Designing a nanobody against a thiamine-binding protein domain

The site posed a common chemical problem: how to cover exposed nonpolar side chains while accommodating the backbone groups and charges among them. The target, a thiamine-binding protein domain-containing protein from Actinomycetota, presented leucine, isoleucine, valine and proline across strands and a helix, bordered by loops and a few charged residues. Burying such a surface is generally favorable, but polar groups that lose their water need new partners.

Target sequence: MPSYRVRMVIGLVHAGVDPADVLPQAVAAGRARTAVESGQVDLVRGLPCVTVRFEAADDLEAARVGRAVVERVDELAVVETSRITRRTGNRWSPMRA

Starting nanobody sequence: QVQLQESGGGLVQAGGSLRLSCAASERTSNPLIMGWFRQGPGKEREFAAAILLLADIAYYADSVKGRFTISRDNDKNTVYLQMNSLKPDDTAVYYCAARRYFRGGYVSEPDDYDYWGQGTQVTVSS

Predicted starting complex, target first:
């Protein structure tokens, strides 16, 4: 099955939310729909990012999974930007129609 | 408005240990990053450690790596700096700082931090 990832830049965490809950809840939202390979928090070019890597049969399913993950995270934090990419070899590429 | 309160500074012999604490006075907005900076006599303020609170990911200056550990309290917005194997060169005023909003930049850049504590003195005698 192809591997995809959704990467979300976090602007701030909503009042009353523990920042440490954001990644577990993002992973749980993905797992409700498909196999999640990993979840990760890091700084990407100084930007705080939450990334969920998951399997999907095709780009259409990947878009549905990514949307569900972003919607869940948006309840907890401000998602400034999000991007879904597909793994091709050793690279992560934009999705194709 | 968030105010940061450092504690735990003091005098310690070389080779000793000390733990600094930094607590926020209010929890209405949680910072994304909390950090420790230090300023020794006649020196510029320098980065020591920071923690990204989304996943407790720690970052360290090379000068303290392996000796200092930054962590947070599971149930509170309190951050600790455990300082082991202290050296006279670690003598400084230690400042807690926080970033609530994303603006880009490096965790080591003091100008990117929104809130600062008053500082706590750490003195390491030989």

All structures and outcomes here came from computation, and none was measured in an experiment. Residues are numbered sequentially along each chain, without an antibody numbering scheme.

In the starting model, the binder's CDR2 residues L52, L53, L54, A55, I57 and Y59 covered target I10, P19, V22, V41 and L43. In CDR1, N30 hydrogen-bonded to the backbone of target V17 and L32 rested on target L12. CDR3 contributed Y101 and F102, and framework R72 formed a salt bridge with target D18. Each step altered the parent, meaning the best design up to that point, and was compared with it.

Upon F102→M in CDR3, the complex was predicted to form more readily. The phenylalanine had lain against target G46, L47 and P48, with a backbone hydrogen bond to target G11. Methionine kept only the G46 and P48 contacts. The shorter contact list did not explain the gain, although a flexible nonpolar chain may have fitted this turn more comfortably than a rigid ring. M102 was carried forward.

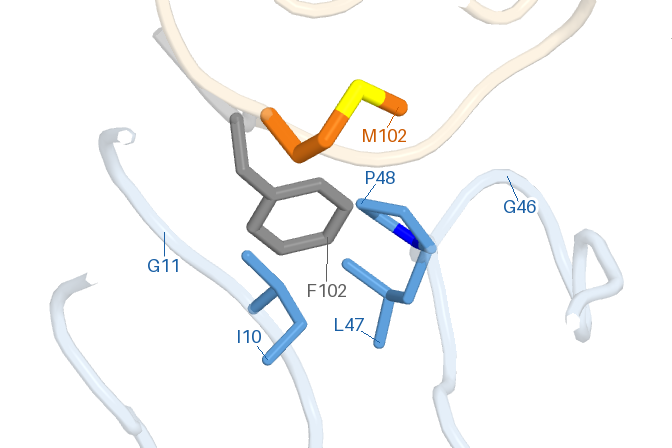
F102→M near target I10, G11, G46, L47 and P48, with the old side chain in gray, the new one in orange and target residues in blue. In every panel, a dashed line is a polar contact in that particular model; the text goes by what most predictions agree on, which may be fewer bonds.

The variant with A55→F and Y59→I, both in CDR2, was predicted to bind far more weakly than the parent. A55 had sat against target V41, and Y59 against target L43. The variant could not be placed reliably on the target, so its contacts were unknown. Crowding at 55 and lost reach at 59 were both plausible, and the pair was dropped.

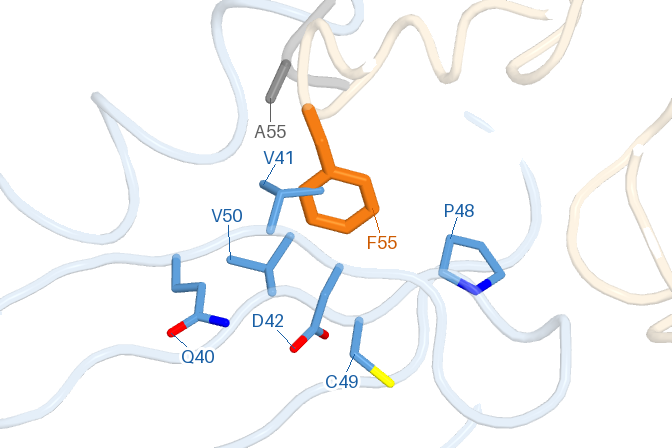
A55→F, with the variant laid onto the parent's pose, near target Q40, V41, D42, P48, C49 and V50.

After L32→S in CDR1 and G105→A in CDR3, predicted binding deteriorated sharply. In the parent, L32 leaned on target I10, while G105 only grazed target R45 and G46. No dependable arrangement of the complex emerged. Serine removed nonpolar bulk and alanine restricted a flexible backbone, and either could have been responsible.

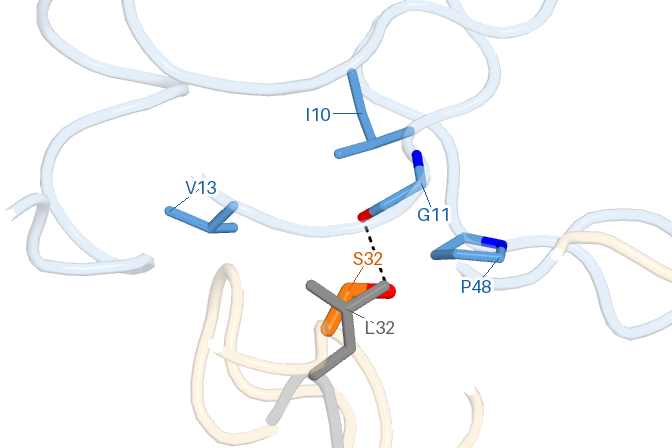
L32→S near target I10, G11, V13 and P48.

The expectation for L53→N in CDR2 was much weaker binding. Both side chains met target P19 in the helix, but binder M102 lost its contact with target G46. A proline ring offers an amide no hydrogen-bonding partner, so asparagine probably made a poorer neighbor despite its similar size.

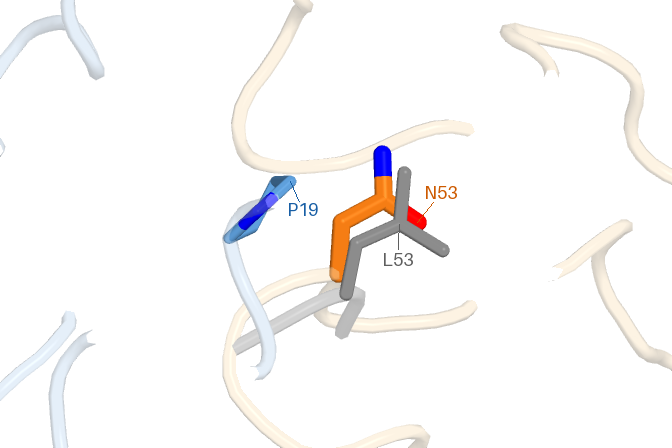
L53→N beside target P19.

The predicted affinity with G104→K in CDR3 trailed that of the parent. Glycine had brushed target R45, G46 and L47, whereas lysine brushed only L47. Binder L52 picked up target P48, but M102 left target G46. A side chain here may have disturbed the close approach of the two loops.

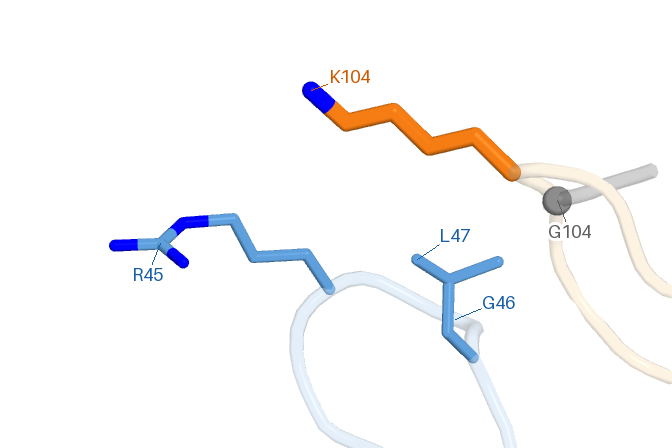
G104→K near target R45, G46 and L47.

With L52→F and L54→F in CDR2, the modelled complex formed far less readily. L52 had covered target L43, and L54 had nestled among target I10, P19, V22 and V41. The variant had no trustworthy bound position. Both replacements were still hydrophobic, which suggested a problem of size or shape at one or both positions.

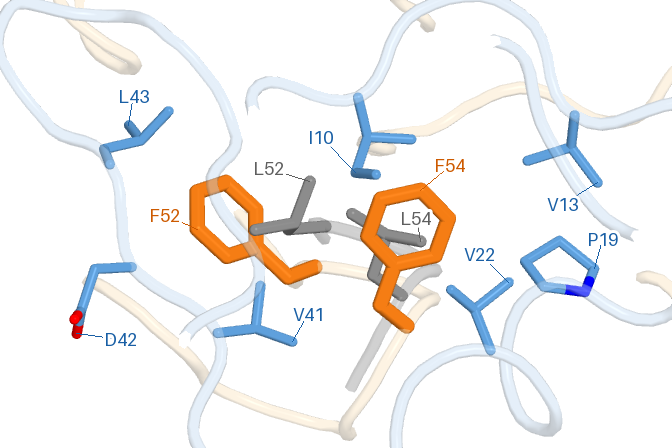
L52→F and L54→F among target I10, V13, P19, V22, V41, D42 and L43.

Set against the parent, the Y59→V variant was predicted to bind more weakly. Tyrosine had rested on target L43, which the shorter valine scarcely reached. Again binder L52 gained target P48 while M102 lost target G46. This CDR2 position appeared to need length, which might also have contributed when isoleucine was tried there.

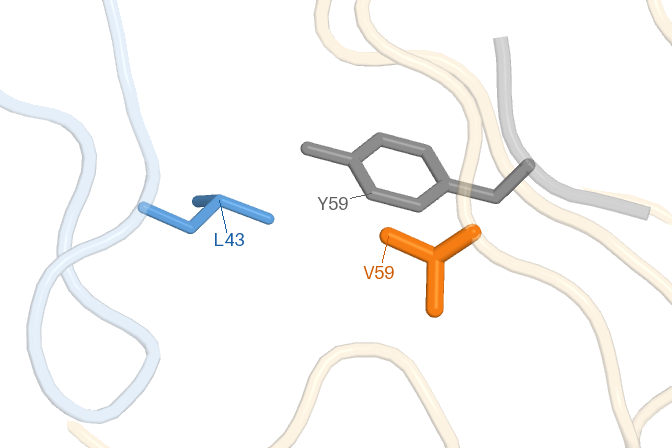
Y59→V beside target L43.

Computed binding after N30→R in CDR1 and G105→R in CDR3 fell steeply. R30 kept contact with target P19 and formed a salt bridge with target D18, but gave up asparagine's hydrogen bond to the target V17 backbone. R105 made a backbone hydrogen bond to target G46 while bringing its positive charge close to target R45. The same shifts of binder L52 and M102 recurred. Repulsion or the lost V17 bond may have outweighed the new bonds.

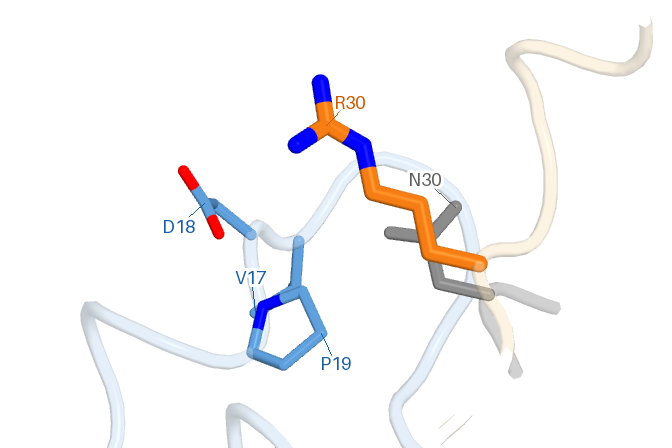
N30→R near target V17, D18 and P19.

R27→Y in CDR1 was expected to strengthen binding greatly. Neither residue touched the target consistently, so direct contact could not explain the result. Elsewhere, binder L32 gained contact with target P19, and binder R103 formed a salt bridge with target E80. Tyrosine may have settled CDR1 in a way that seated the whole binder better. Y27 joined M102 in the parent.

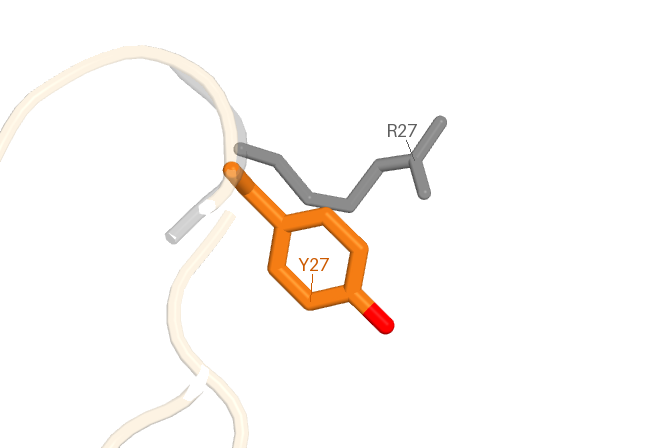
R27→Y, with no target residue close enough to be drawn.

The modelled affinity conferred by Y101→R in CDR3 fell far short of the parent's. The ring had spanned target G11 and L12, and arginine retained only L12. The binder also lost L32 on target P19, M102 on target G46, and the bridge from R103 to target E80. A broad ring probably suited the exposed strand at G11, where the target has no side chain, and helped position its neighbors.

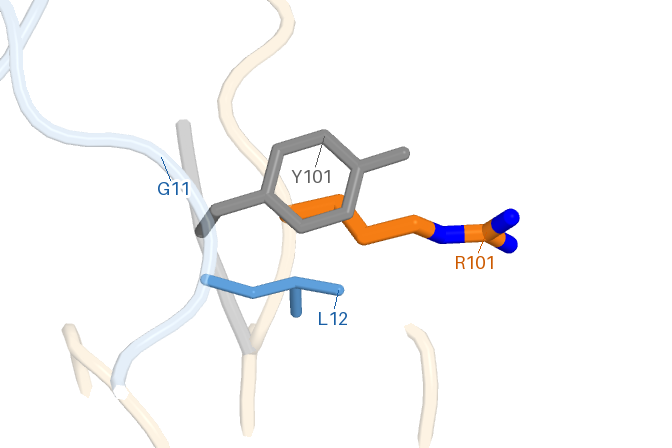
Y101→R near target G11 and L12.

Upon D112→E in CDR3, the complex was predicted to form much less readily. Neither acid had a lasting contact with the target, yet binder R103 lost target E80, and binder G104 lost the backbone hydrogen bond it made to target G46 in this parent. One extra methylene may have upset the loop's internal support.

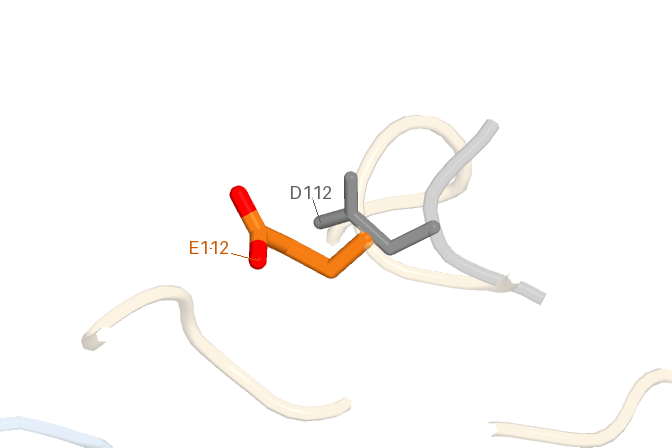
D112→E, with no target residue near enough to appear.

Beside the parent, the G104→N variant was a much weaker binder in the prediction. Glycine's backbone bond to target G46 disappeared, and asparagine found no stable replacement. Binder L32, M102 and R103 lost target P19, G46 and E80, respectively. Together with the lysine result, this suggested that the turn needed glycine's small size or backbone freedom.

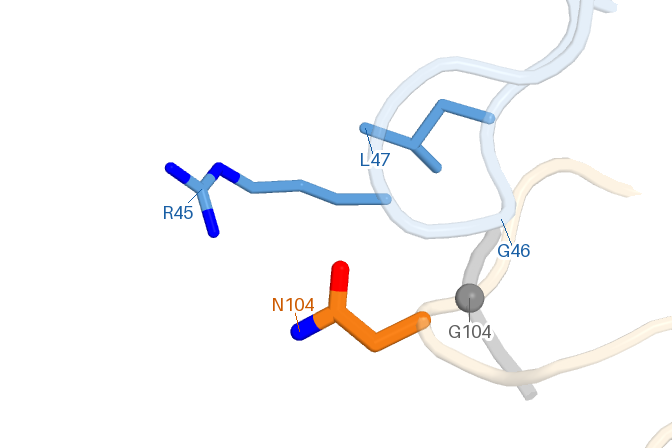
G104→N near target R45, G46 and L47.

Predicted binding after L53→I deteriorated severely. In this parent, leucine lay on target P19 and made a backbone hydrogen bond to target A20. With isoleucine, the binder's placement became too uncertain to interpret. Since both a polar replacement and a nonpolar isomer had fared poorly, the position seemed to require leucine's particular shape as well as its hydrophobicity.

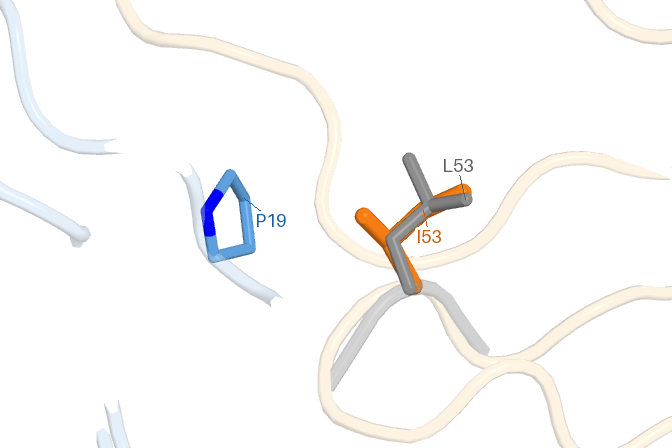
L53→I beside target P19.

P31→A in CDR1 with R99→I in CDR3 was expected to leave binding about unchanged. Position 31 skimmed target P19 either way, and position 99 had no regular target partner. Binder N30 moved from target V17 and P19 to target V13, bonding to its backbone. Binder L32 left P19, while binder Y101 gained a hydrogen bond to target E80. These exchanges apparently balanced, and the parent was retained.

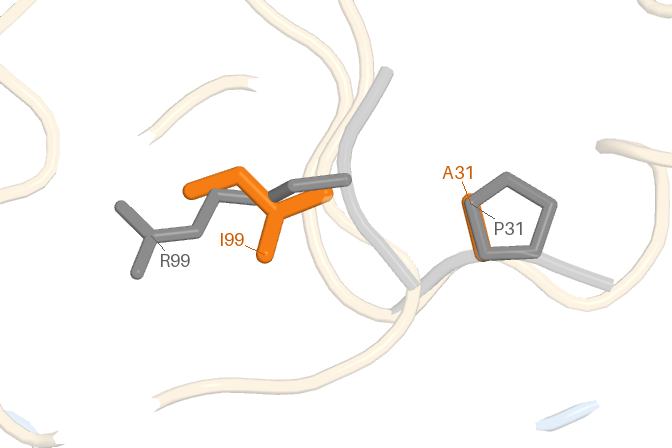
P31→A and R99→I, with no target residue within drawing range.

With Y101→V and R103→Y in CDR3, computed affinity lagged far behind the parent's. Valine no longer held target G11 or L12, and Y103 traded the salt bridge with target E80 for a glancing touch on target L47. Binder L32 shifted from target P19 to G11, M102 lost target L43, and G104 lost its bond to target G46. Ring packing and charge pairing vanished together, so their costs could not be separated.

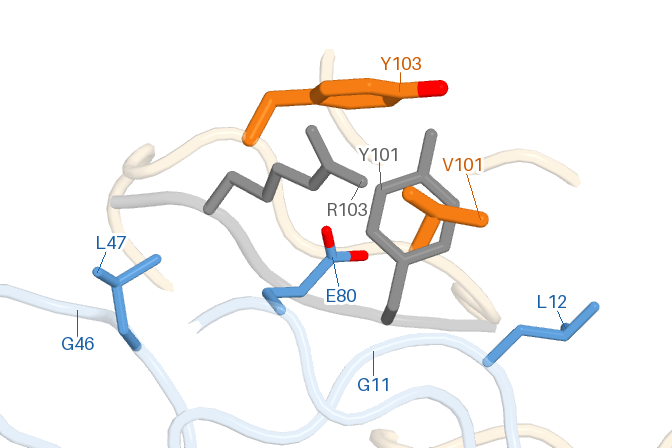
Y101→V and R103→Y near target G11, L12, G46, L47 and E80.

Upon T28→G in CDR1, the modelled complex formed less readily. Both residues made only marginal contact with target A15 and G16, so the contacts offered no explanation. Glycine may have made the loop more flexible and costlier to order.

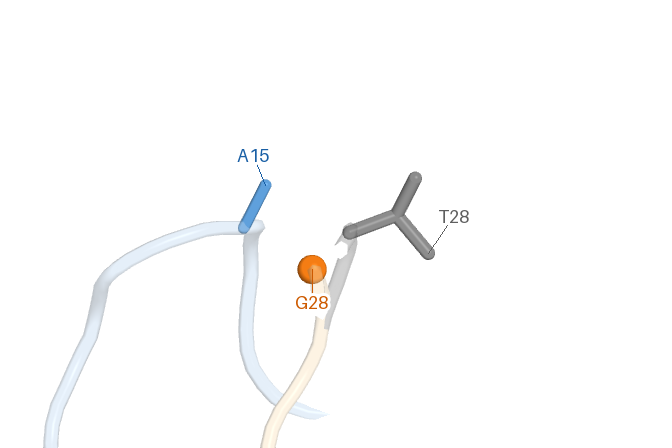
T28→G near target A15.

The G105→Q variant was predicted to bind far less tightly than the parent. Glutamine, like glycine, only grazed target G46. However, binder M102 shifted from target L43 to L47, L32 left target P19, and R100 left target L12. This step isolated position 105 and suggested that a side chain there distorted CDR3, consistent with the earlier pairs containing alanine or arginine.

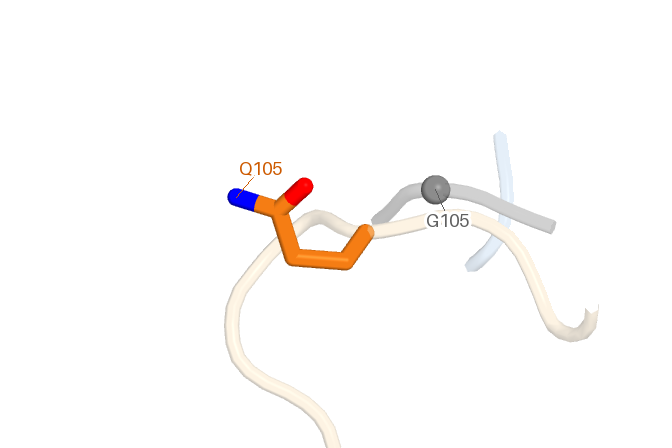
G105→Q, with no target residue close enough to be shown.

After R103→K and V107→A in CDR3, predicted binding declined steeply. Lysine kept the positive charge but lost the salt bridge to target E80, lying loosely by target G46 and L47. Alanine lost valine's light touch on target L43. Binder M102 also lost target L43 and G46, and L32 lost target P19. Arginine's reach and forked tip may have mattered, although the change at 107 could have shared the blame.

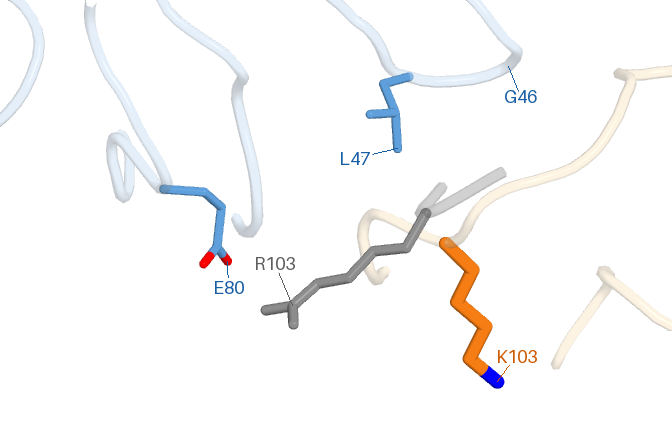
R103→K near target G46, L47 and E80.

A58→P in CDR2 with R100→L in CDR3 was expected to strengthen binding. Position 58 made no sustained target contact before or after, and both residues at 100 lay against target L12. Leucine may have provided that contact without bringing a charge to a nonpolar surface, and proline may have stiffened CDR2. Neither was tested alone, and both were kept.

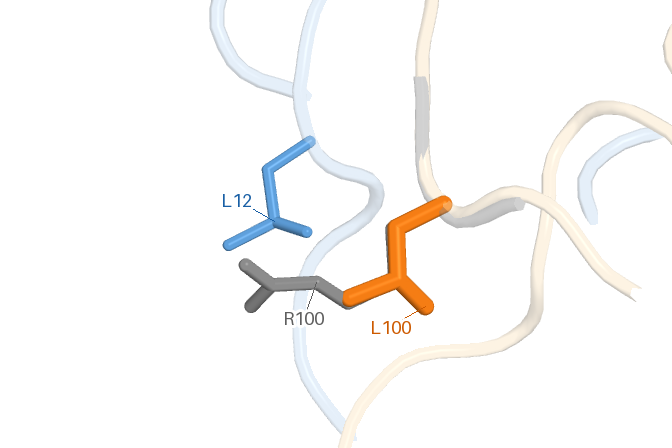
R100→L beside target L12.

The best design overall thus carried R27→Y, A58→P, R100→L and F102→M. It was predicted to bind far better than the starting nanobody, with a confidently modelled interface.

Final nanobody sequence: QVQLQESGGGLVQAGGSLRLSCAASEYTSNPLIMGWFRQGPGKEREFAAAILLLADIPYYADSVKGRFTISRDNDKNTVYLQMNSLKPDDTAVYYCAARLYMRGGYVSEPDDYDYWGQGTQVTVSS

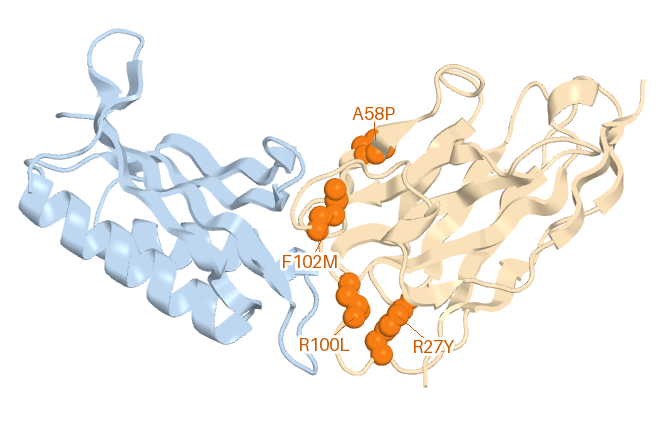
The whole final complex, with the target in pale blue, the binder in pale orange and side chains that differ from the start as orange spheres.

The predictions favored closely fitted nonpolar side chains at the center of this site. Binder leucines 52, 53 and 54, supported by A55, I57 and a long aromatic residue at 59, covered target I10, P19, V22, V41 and L43. Binder L32 finished against target I10, V13 and P48. Target G11 and L12 suited a ring at binder 101, with L100 also on L12, and target L43, G46 and P48 suited methionine at binder 102.

Around that center, the favored design paired binder R72 with target D18 and binder R103 with target E80. Binder S29 and N30 bonded to the backbone of target V13 and V17, while the backbones of binder L53 and G104 bonded to target A20 and G46. Away from direct contact, the predictions preferred tyrosine at binder 27 and aspartate at 112.

They weighed against side chains at binder glycines 104 and 105, asparagine or isoleucine at 53, a short residue at 59, arginine at 101 and glycine at 28. On the weaker evidence of paired substitutions, they also discouraged extra bulk at binder 52, 54 and 55, serine at 32, replacement of R103, and positive charge beside target R45.